# Shaping a minibinder against an ABM domain protein

The target is an ABM domain-containing protein from Pseudomonadota, possibly a single domain of it: MYVTMNRFKIKPEFADAYIQVWKDAGVRTKDVDGFLEFKFFRLDSKEEGYVLFSSYAVWENKEKFLAWTKSEHFRKSHATGVANREMYVEHPHLECFDVLF

The starting design is a minibinder of 76 residues: SVEDEYLKKLKAILRWYFDVIDILNKLIRKLMENPEDPENKRLIKILEELQKLAKEIWDEKMDKGYEEDDRKKAQQ

Structure prediction before any mutation:
């Protein structure tokens, strides 16, 4: 198994709208080969200047995730994010994890 | 490893794309404050073409993996 998390620092005035963006989009990767699970988290703590959200995705293995990053599906998903750019404090931060146990 | 270098490149390209699109959207938003101005309409079209070019650059940098996979599947 391989886990990916993308961290989103969102301006506080857009936090509720950002949740709705993800709800309306749904799980875009649900039919992607090797995709297993998705969760969307908000950090349960106060941060000054932003609200932190994280996507959480589980893949069968690293190779399946990397294959998705090379696909047109991946490119299209990122191209549609432009309309929400003003909500972000800074660019997203992708973290990728090997599952140890 | 080769995969680790790929992930570094991917993160760098994603950051670059995010930053470029932000600048272009800010410019377009400013021009849209006066959308009736013919010069603003012309400039917005130019900025939209730059957005298209930014997507093409990103696609070109990522296409080698995508097109190779499609070629292999088509040959099967």

The site runs along a helical stretch of the target and onto a neighbouring loop and strand. Target residues Leu66, Phe74 and Leu94 offer hydrophobic surface, with Thr69, His78 and His91 nearby and the charged Lys62, Lys70, Arg75, Arg85 and Glu86 around them. The binder's first helix lays Tyr6, Leu7, Leu10, Leu14 and Phe18 along this surface, while its second helix meets the target around Lys70, Phe74 and Arg75.

All structures and binding effects here are computed predictions, not experimental measurements. Each candidate is made from the best design so far and compared with it.

1. With L14Y + Y17M, predicted affinity decreases. In the starting binder, Leu14 rests against target Phe74 and His78, while Tyr17 only grazes Ala79 and Val82. The candidate cannot be placed reliably on the target, so its new contacts are unknown. Tyrosine may be too bulky or polar for the leucine's seat, but the replacements are not tested separately. The starting design stays.

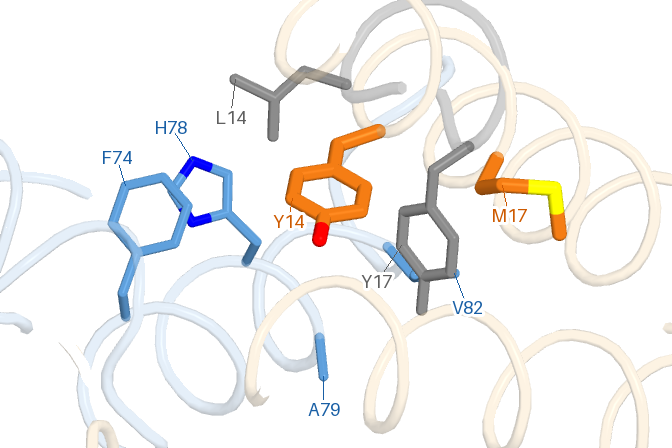
L14Y + Y17M overlaid on the earlier pose, with old side chains in gray, new ones in orange and target Phe74, His78, Ala79 and Val82 in blue. Each close-up shows one of several predicted models, with close polar atoms joined by dashes; the description keeps to bonds found in a majority of the models.

2. R15Q + F18R + R29N is predicted to be harmful and is dropped. On the first helix, binder Arg15 hydrogen-bonds to target His91, Phe18 nestles against Arg85 and the loop from Tyr88 to Pro92, and Arg29 forms a salt bridge with Glu86. No dependable arrangement emerges for the candidate. Putting a positive charge beside target Arg85 could be unfavorable, as could losing either original arginine.

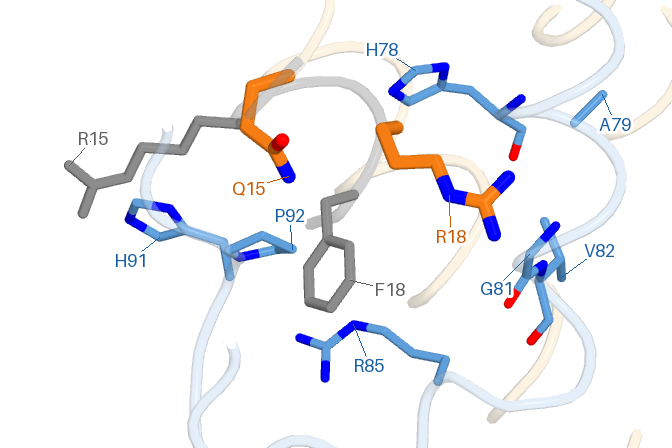
R15Q + F18R overlaid on the earlier pose, near target His78, Val82, Arg85, His91 and Pro92.

3. Y66K + D70E makes the modelled interaction stronger, and both replacements are carried forward. On the binder's second helix, Lys66 lies against target Lys70, as the tyrosine does before it. Binder Asp70 has no lasting contact, whereas the longer Glu70 just reaches that same lysine. Bringing a negative charge closer may help, though so small a change in contacts hardly explains the gain.

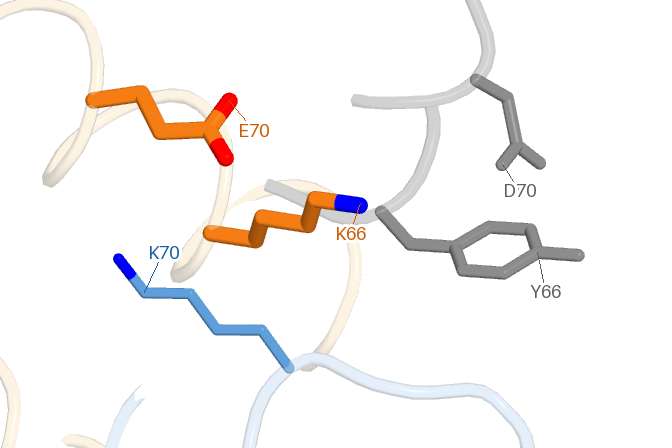
Y66K + D70E beside target Lys70, with the old binder overlaid on the new pose.

4. F18Q + N25W + K66R sharply decreases predicted affinity and is discarded. The binder gives up the aromatic ring facing the target loop, gains a bulky tryptophan where Asn25 has no regular partner, and changes the side chain next to target Lys70. Without a trustworthy model of this complex, lost packing cannot be told apart from new crowding.

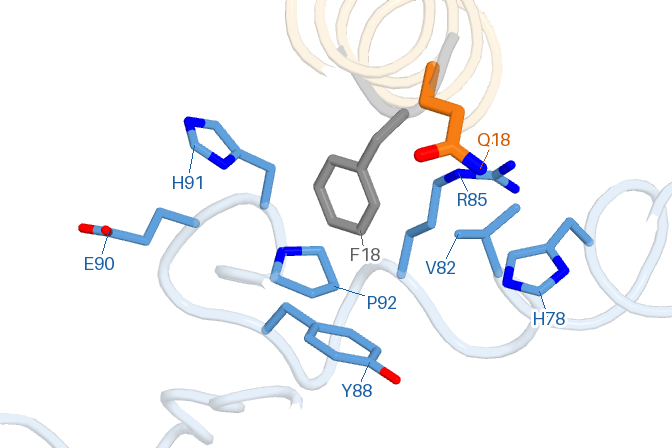
F18Q overlaid on the earlier pose, among target Arg85, Tyr88, Glu90, His91 and Pro92.

5. With E3D + L14I, predicted affinity increases, giving a new best design so far. Binder Asp3 keeps the glutamate's contact with target Leu66 and also lies against Lys62, although it sits near the like-charged Glu63. Ile14 covers target Phe74 and His78 just as leucine does. Farther along, binder Tyr17 settles against Val82 and Phe18 against Gly81. The first helix may sit more snugly, but neither replacement can take the credit alone.

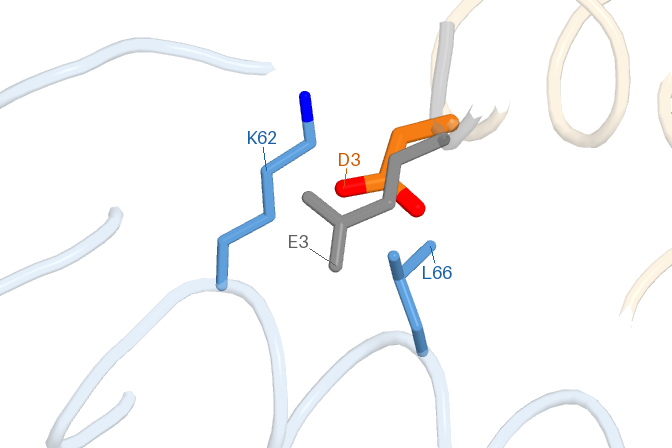
E3D beside target Lys62 and Leu66.

6. L10F + I14L leaves predicted affinity about the same and is not kept. Binder Phe10 retains the leucine's contacts with target Thr69 and Phe74 and extends to Leu94. Leu14 touches Phe74 but no longer His78, and binder Arg15 loses its hydrogen bond to His91. Position 10 appears to have room for a larger hydrophobic side chain, with gains and losses perhaps cancelling.

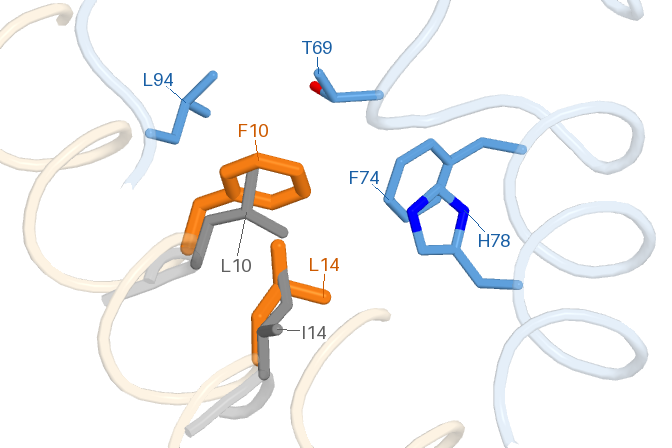
L10F + I14L with target Thr69, Phe74, His78 and Leu94.

7. E49K + W58F is predicted to be helpful, and both replacements stay. Binder position 49, on the second helix, has no persistent target contact with either charge. Trp58 at this stage leans on target His78, while Phe58 finds no steady partner, and the salt bridge from binder Asp4 to Lys62 disappears. These contacts do not account for the improvement.

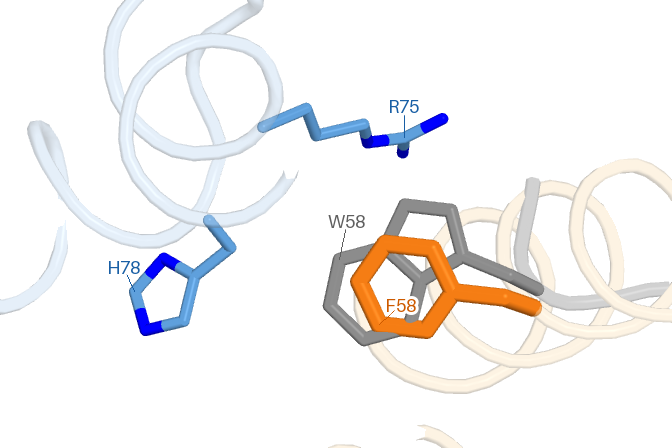
W58F near target Arg75 and His78.

8. Y17E + V20A + K55M is predicted to be harmless but brings no gain, so it is set aside. Binder Glu17 keeps the tyrosine's contact with target Val82 and adds a hydrogen bond to His78. Positions 20 and 55 do not engage the target before or after. Elsewhere, binder Ile14 loses touch with Phe74, which may offset the new bond.

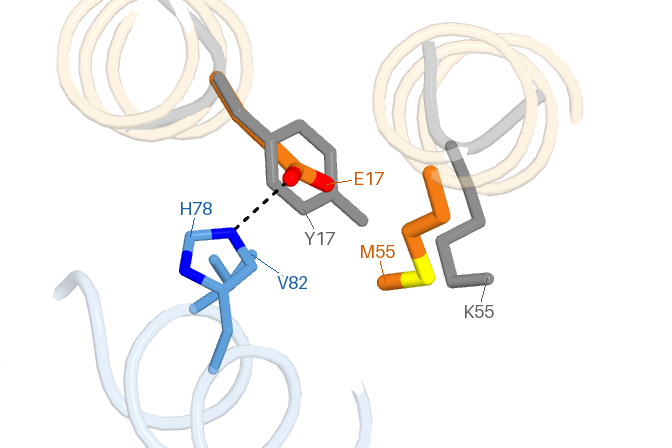
Y17E + K55M with target His78 and Val82.

9. After L10N + D59T, the modelled interaction gets much weaker, and the pair is rejected. Binder Leu10 normally covers target Thr69 and Phe74, and Asp59 pairs with Arg75. The candidate has no well-defined position on the target. Polar asparagine is plausibly a poor partner for the phenylalanine ring, and threonine cannot form the salt bridge, so either could contribute.

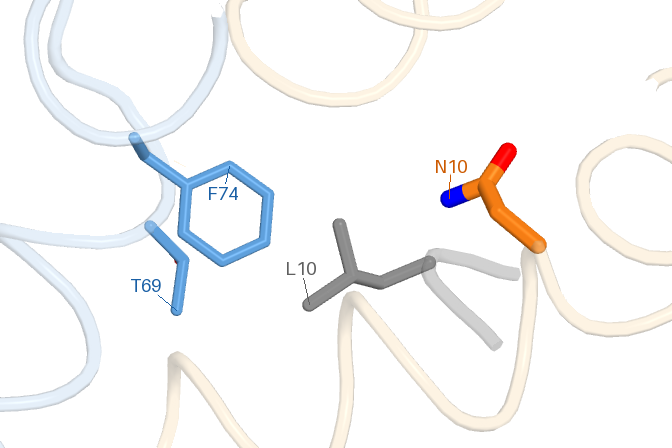
L10N overlaid on the earlier pose, beside target Thr69 and Phe74.

10. L7I + I14A decreases predicted affinity and is not adopted. Binder Ile7 meets target Leu66 as the leucine does. Ala14 still touches His78 but, unlike isoleucine, falls short of Phe74. The likelier cause is that alanine's methyl group leaves this hydrophobic surface uncovered, although the pair does not isolate it.

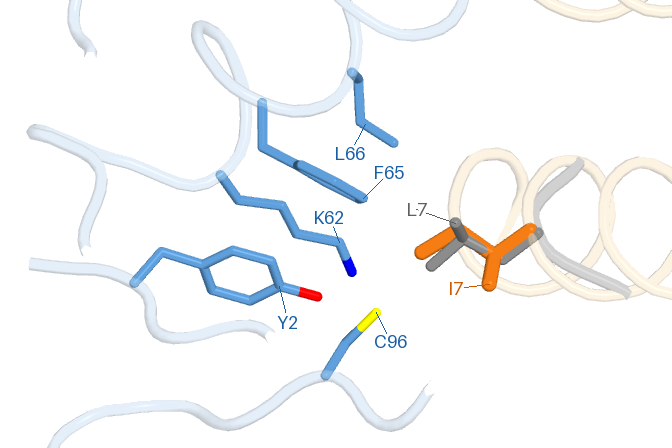
L7I among target Tyr2, Lys62, Phe65, Leu66 and Cys96.

11. With D22W + N25D, the modelled interaction is essentially unchanged, and the best design so far stands. Binder Asp22 forms a salt bridge with target Arg85. Trp22 instead hydrogen-bonds to that residue's backbone and lies against both Arg85 and Val89. Binder Asn25 only brushes Arg85, and Asp25 makes no lasting contact. One way of holding the arginine seems to substitute for another.

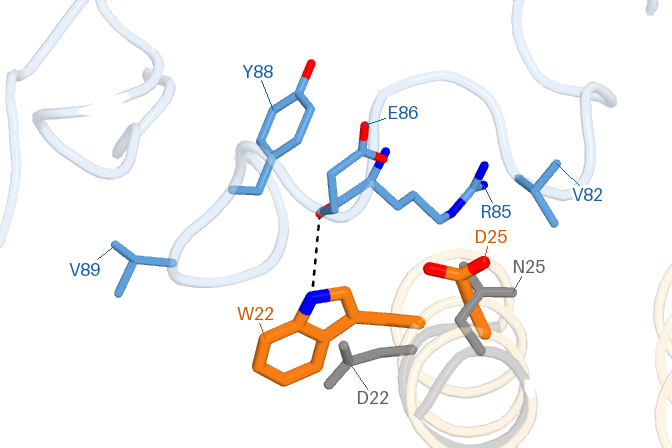
D22W + N25D near target Val82, Arg85, Glu86, Tyr88 and Val89.

12. D59R + D63E is predicted to be very harmful and is dropped. Beforehand, binder Asp59 and Asp63 each form a salt bridge with target Arg75. Afterwards the binder shifts on the target, with Arg59 pairing with Glu86 and Glu63 left without a partner. A reasonable inference is that a positive charge facing Arg75 pushes the second helix out of place.

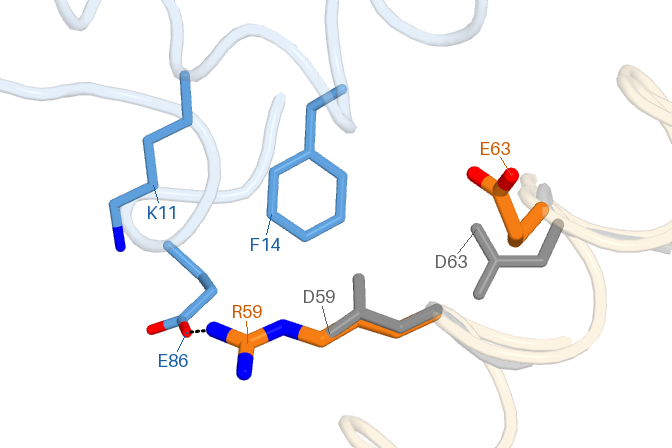
D59R + D63E with the target's Lys11, Phe14 and Glu86, and the old binder overlaid on the new pose.

13. K11R + F18L weakens the modelled interaction, and neither replacement is kept. Binder Arg11 still touches target Leu94 but lacks the lysine's hydrogen bond to its backbone. Phe18 spreads across target Gly81, Val82, Arg85, Tyr88, His91 and Pro92, whereas Leu18 merely skims His78 and Gly81. The salt bridge from binder Asp22 to Arg85 also goes. Both replacements preserve chemical class, which suggests that shape and reach matter here too.

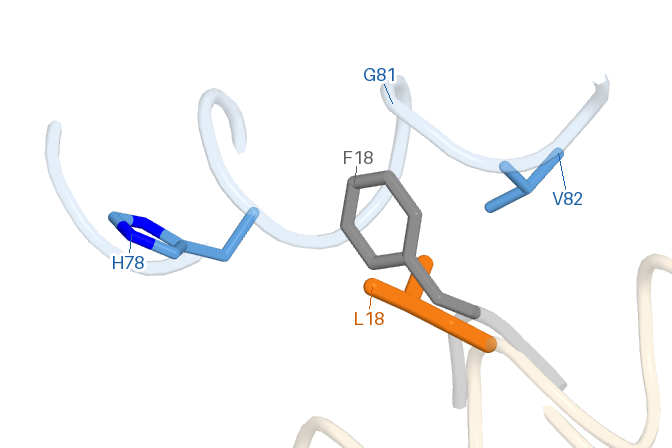
F18L near target His78, Gly81 and Val82, with the old binder overlaid on the new pose.

14. D4S + Y6R + K73T brings a large decrease in predicted affinity and is discarded. Binder Tyr6 lies across target Leu66, Thr69 and Lys70 and hydrogen-bonds to Thr69. By comparison, Asp4 hardly reaches Lys62, and binder Lys73 sits near the like-charged Lys70. The candidate's placement is too uncertain to interpret. Trading the tyrosine ring for a positive charge beside target Lys70 is the leading suspect, though unproven.

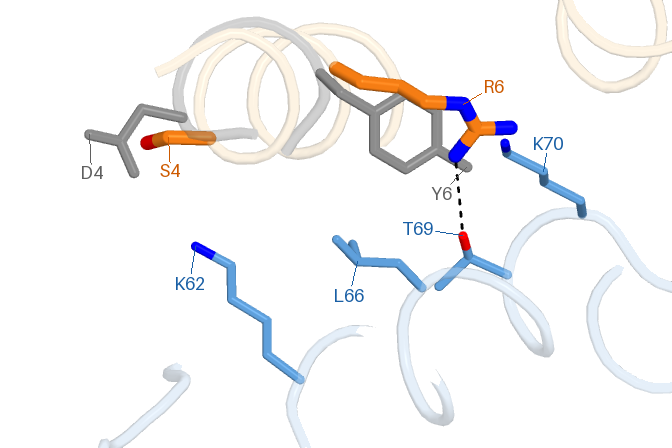
D4S + Y6R with target Lys62, Leu66, Thr69 and Lys70.

15. With Y17F + F18Q, predicted affinity holds roughly level, and the pair is not carried forward. Binder residue 17 moves from target Val82 to Ala79 and Thr80. Gln18 gives up the ring's broad contact with the loop but still touches Val82 and hydrogen-bonds to the Thr80 backbone. Binder Lys11 lets go of Leu94, while Asp19 gains a salt bridge with Arg85. The new polar contacts may compensate. F18Q is also part of candidate 4, so its effect seems to depend on the surrounding sequence, or that loss has another source.

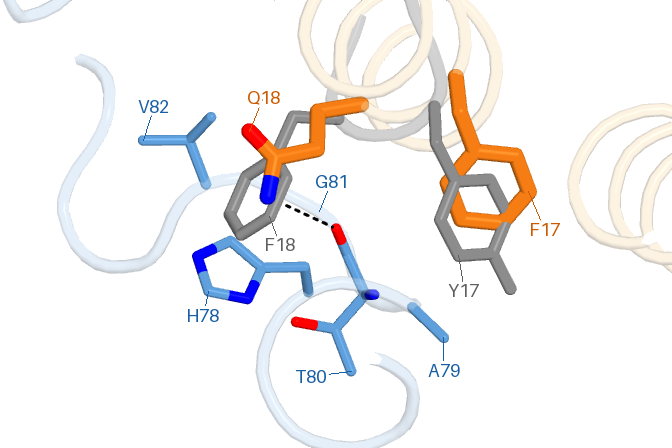
Y17F + F18Q along target His78 to Val82, with the old binder overlaid on the new pose.

16. K11M + M62D makes the modelled interaction far weaker and is rejected. Binder Met11 keeps the contact with target Leu94, but its side chain cannot donate the lysine's hydrogen bond. On the second helix, Met62 rests on target Phe74, whereas Asp62 lies against Lys70. Binder Arg15 and Phe18 also lose hydrogen bonds. Uncovering Phe74 and losing the bond to the Leu94 backbone are both plausible costs.

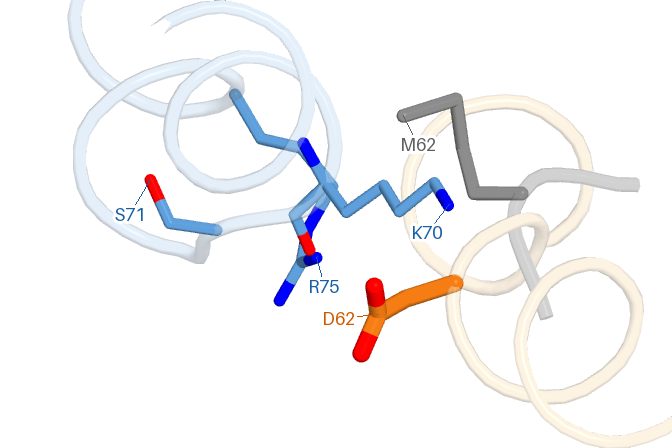
M62D near target Lys70, Ser71 and Arg75, with the old binder overlaid on the new pose.

17. I14L + D59Y + D69H increases predicted affinity, and all three are carried forward. Binder Leu14 covers target Phe74 and His78, as isoleucine does. Tyr59 exchanges the aspartate's salt bridge with Arg75 for packing against Arg75 and Ala79. His69 stays against target Lys70, with a hydrogen bond in place of a salt bridge, and binder Tyr17 gains a hydrogen bond to the Ala79 backbone. Neutral rings may suit these long basic side chains at least as well as acids do, though each replacement's share is unknown.

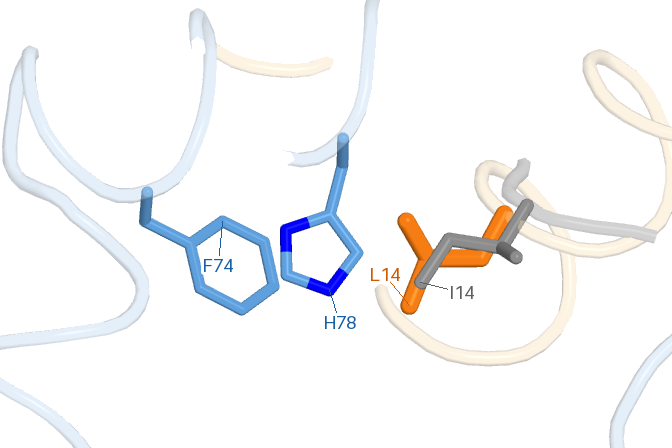
I14L beside target Phe74 and His78.

18. L7I + L10I + R15Y is predicted to be neutral and is left out. Binder Ile7 stays on target Leu66, and Ile10 keeps Phe74 but loses Thr69. Where Arg15 touches only His91, Tyr15 extends along His91, Pro92 and His93 and hydrogen-bonds to the Leu94 backbone. That wider footprint brings no net benefit, perhaps because position 10 fits less closely.

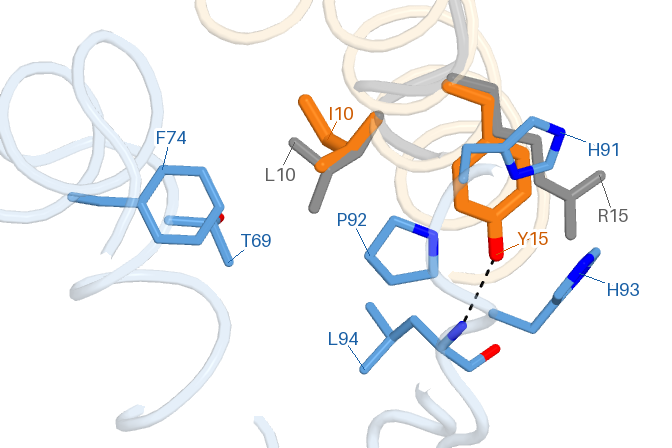
L10I + R15Y with target Thr69, Phe74 and His91 to Leu94.

The best design overall is candidate 17: SVDDEYLKKLKAILRWYFDVIDILNKLIRKLMENPEDPENKRLIKILEKLQKLAKEIFYEKMDKGKEEHERKKAQQ

It differs from the start by E3D + E49K + W58F + D59Y + Y66K + D69H + D70E, with position 14 back at leucine. Its predicted affinity is far higher than the starting design's, and its interface is modelled with confidence. In this complex, binder Phe58 does engage the target, at Arg75, His78 and Ala79.

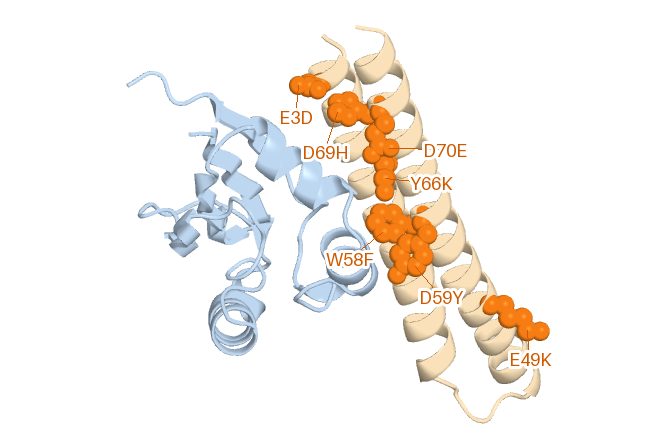
The whole final complex, with the target in pale blue, the binder in pale orange and side chains that differ from the start as orange spheres.

What does this target want from a binder? Every candidate combines replacements, so the preferences at single positions are inferences. The predictions favor a hydrophobic stripe on the first helix: Tyr6 against target Leu66, Thr69 and Lys70, leucine or isoleucine at position 7, and substantial nonpolar side chains over Phe74. Leucine, isoleucine and phenylalanine all appear acceptable at binder position 10, as do leucine and isoleucine at 14. Toward the target's loop and strand, they favor Lys11 bonded to the Leu94 backbone and a broadly packed Phe18, although glutamine is tolerated there alongside Phe17. Binder positions 15, 17 and 22 allow more variety.

On the second helix, the predictions favor Met62 on target Phe74, aromatic residues at 58 and 59 with Asp63 around target Arg75, and Lys66 and His69 against target Lys70. They count against combinations that put a small polar or acidic residue at binder position 10 or 62, alanine or tyrosine at 14, or leucine at 18. They also disfavor those that remove the hydrogen bond from Lys11, or that place arginine at 6, 18 or 59, facing the target's own positive charges.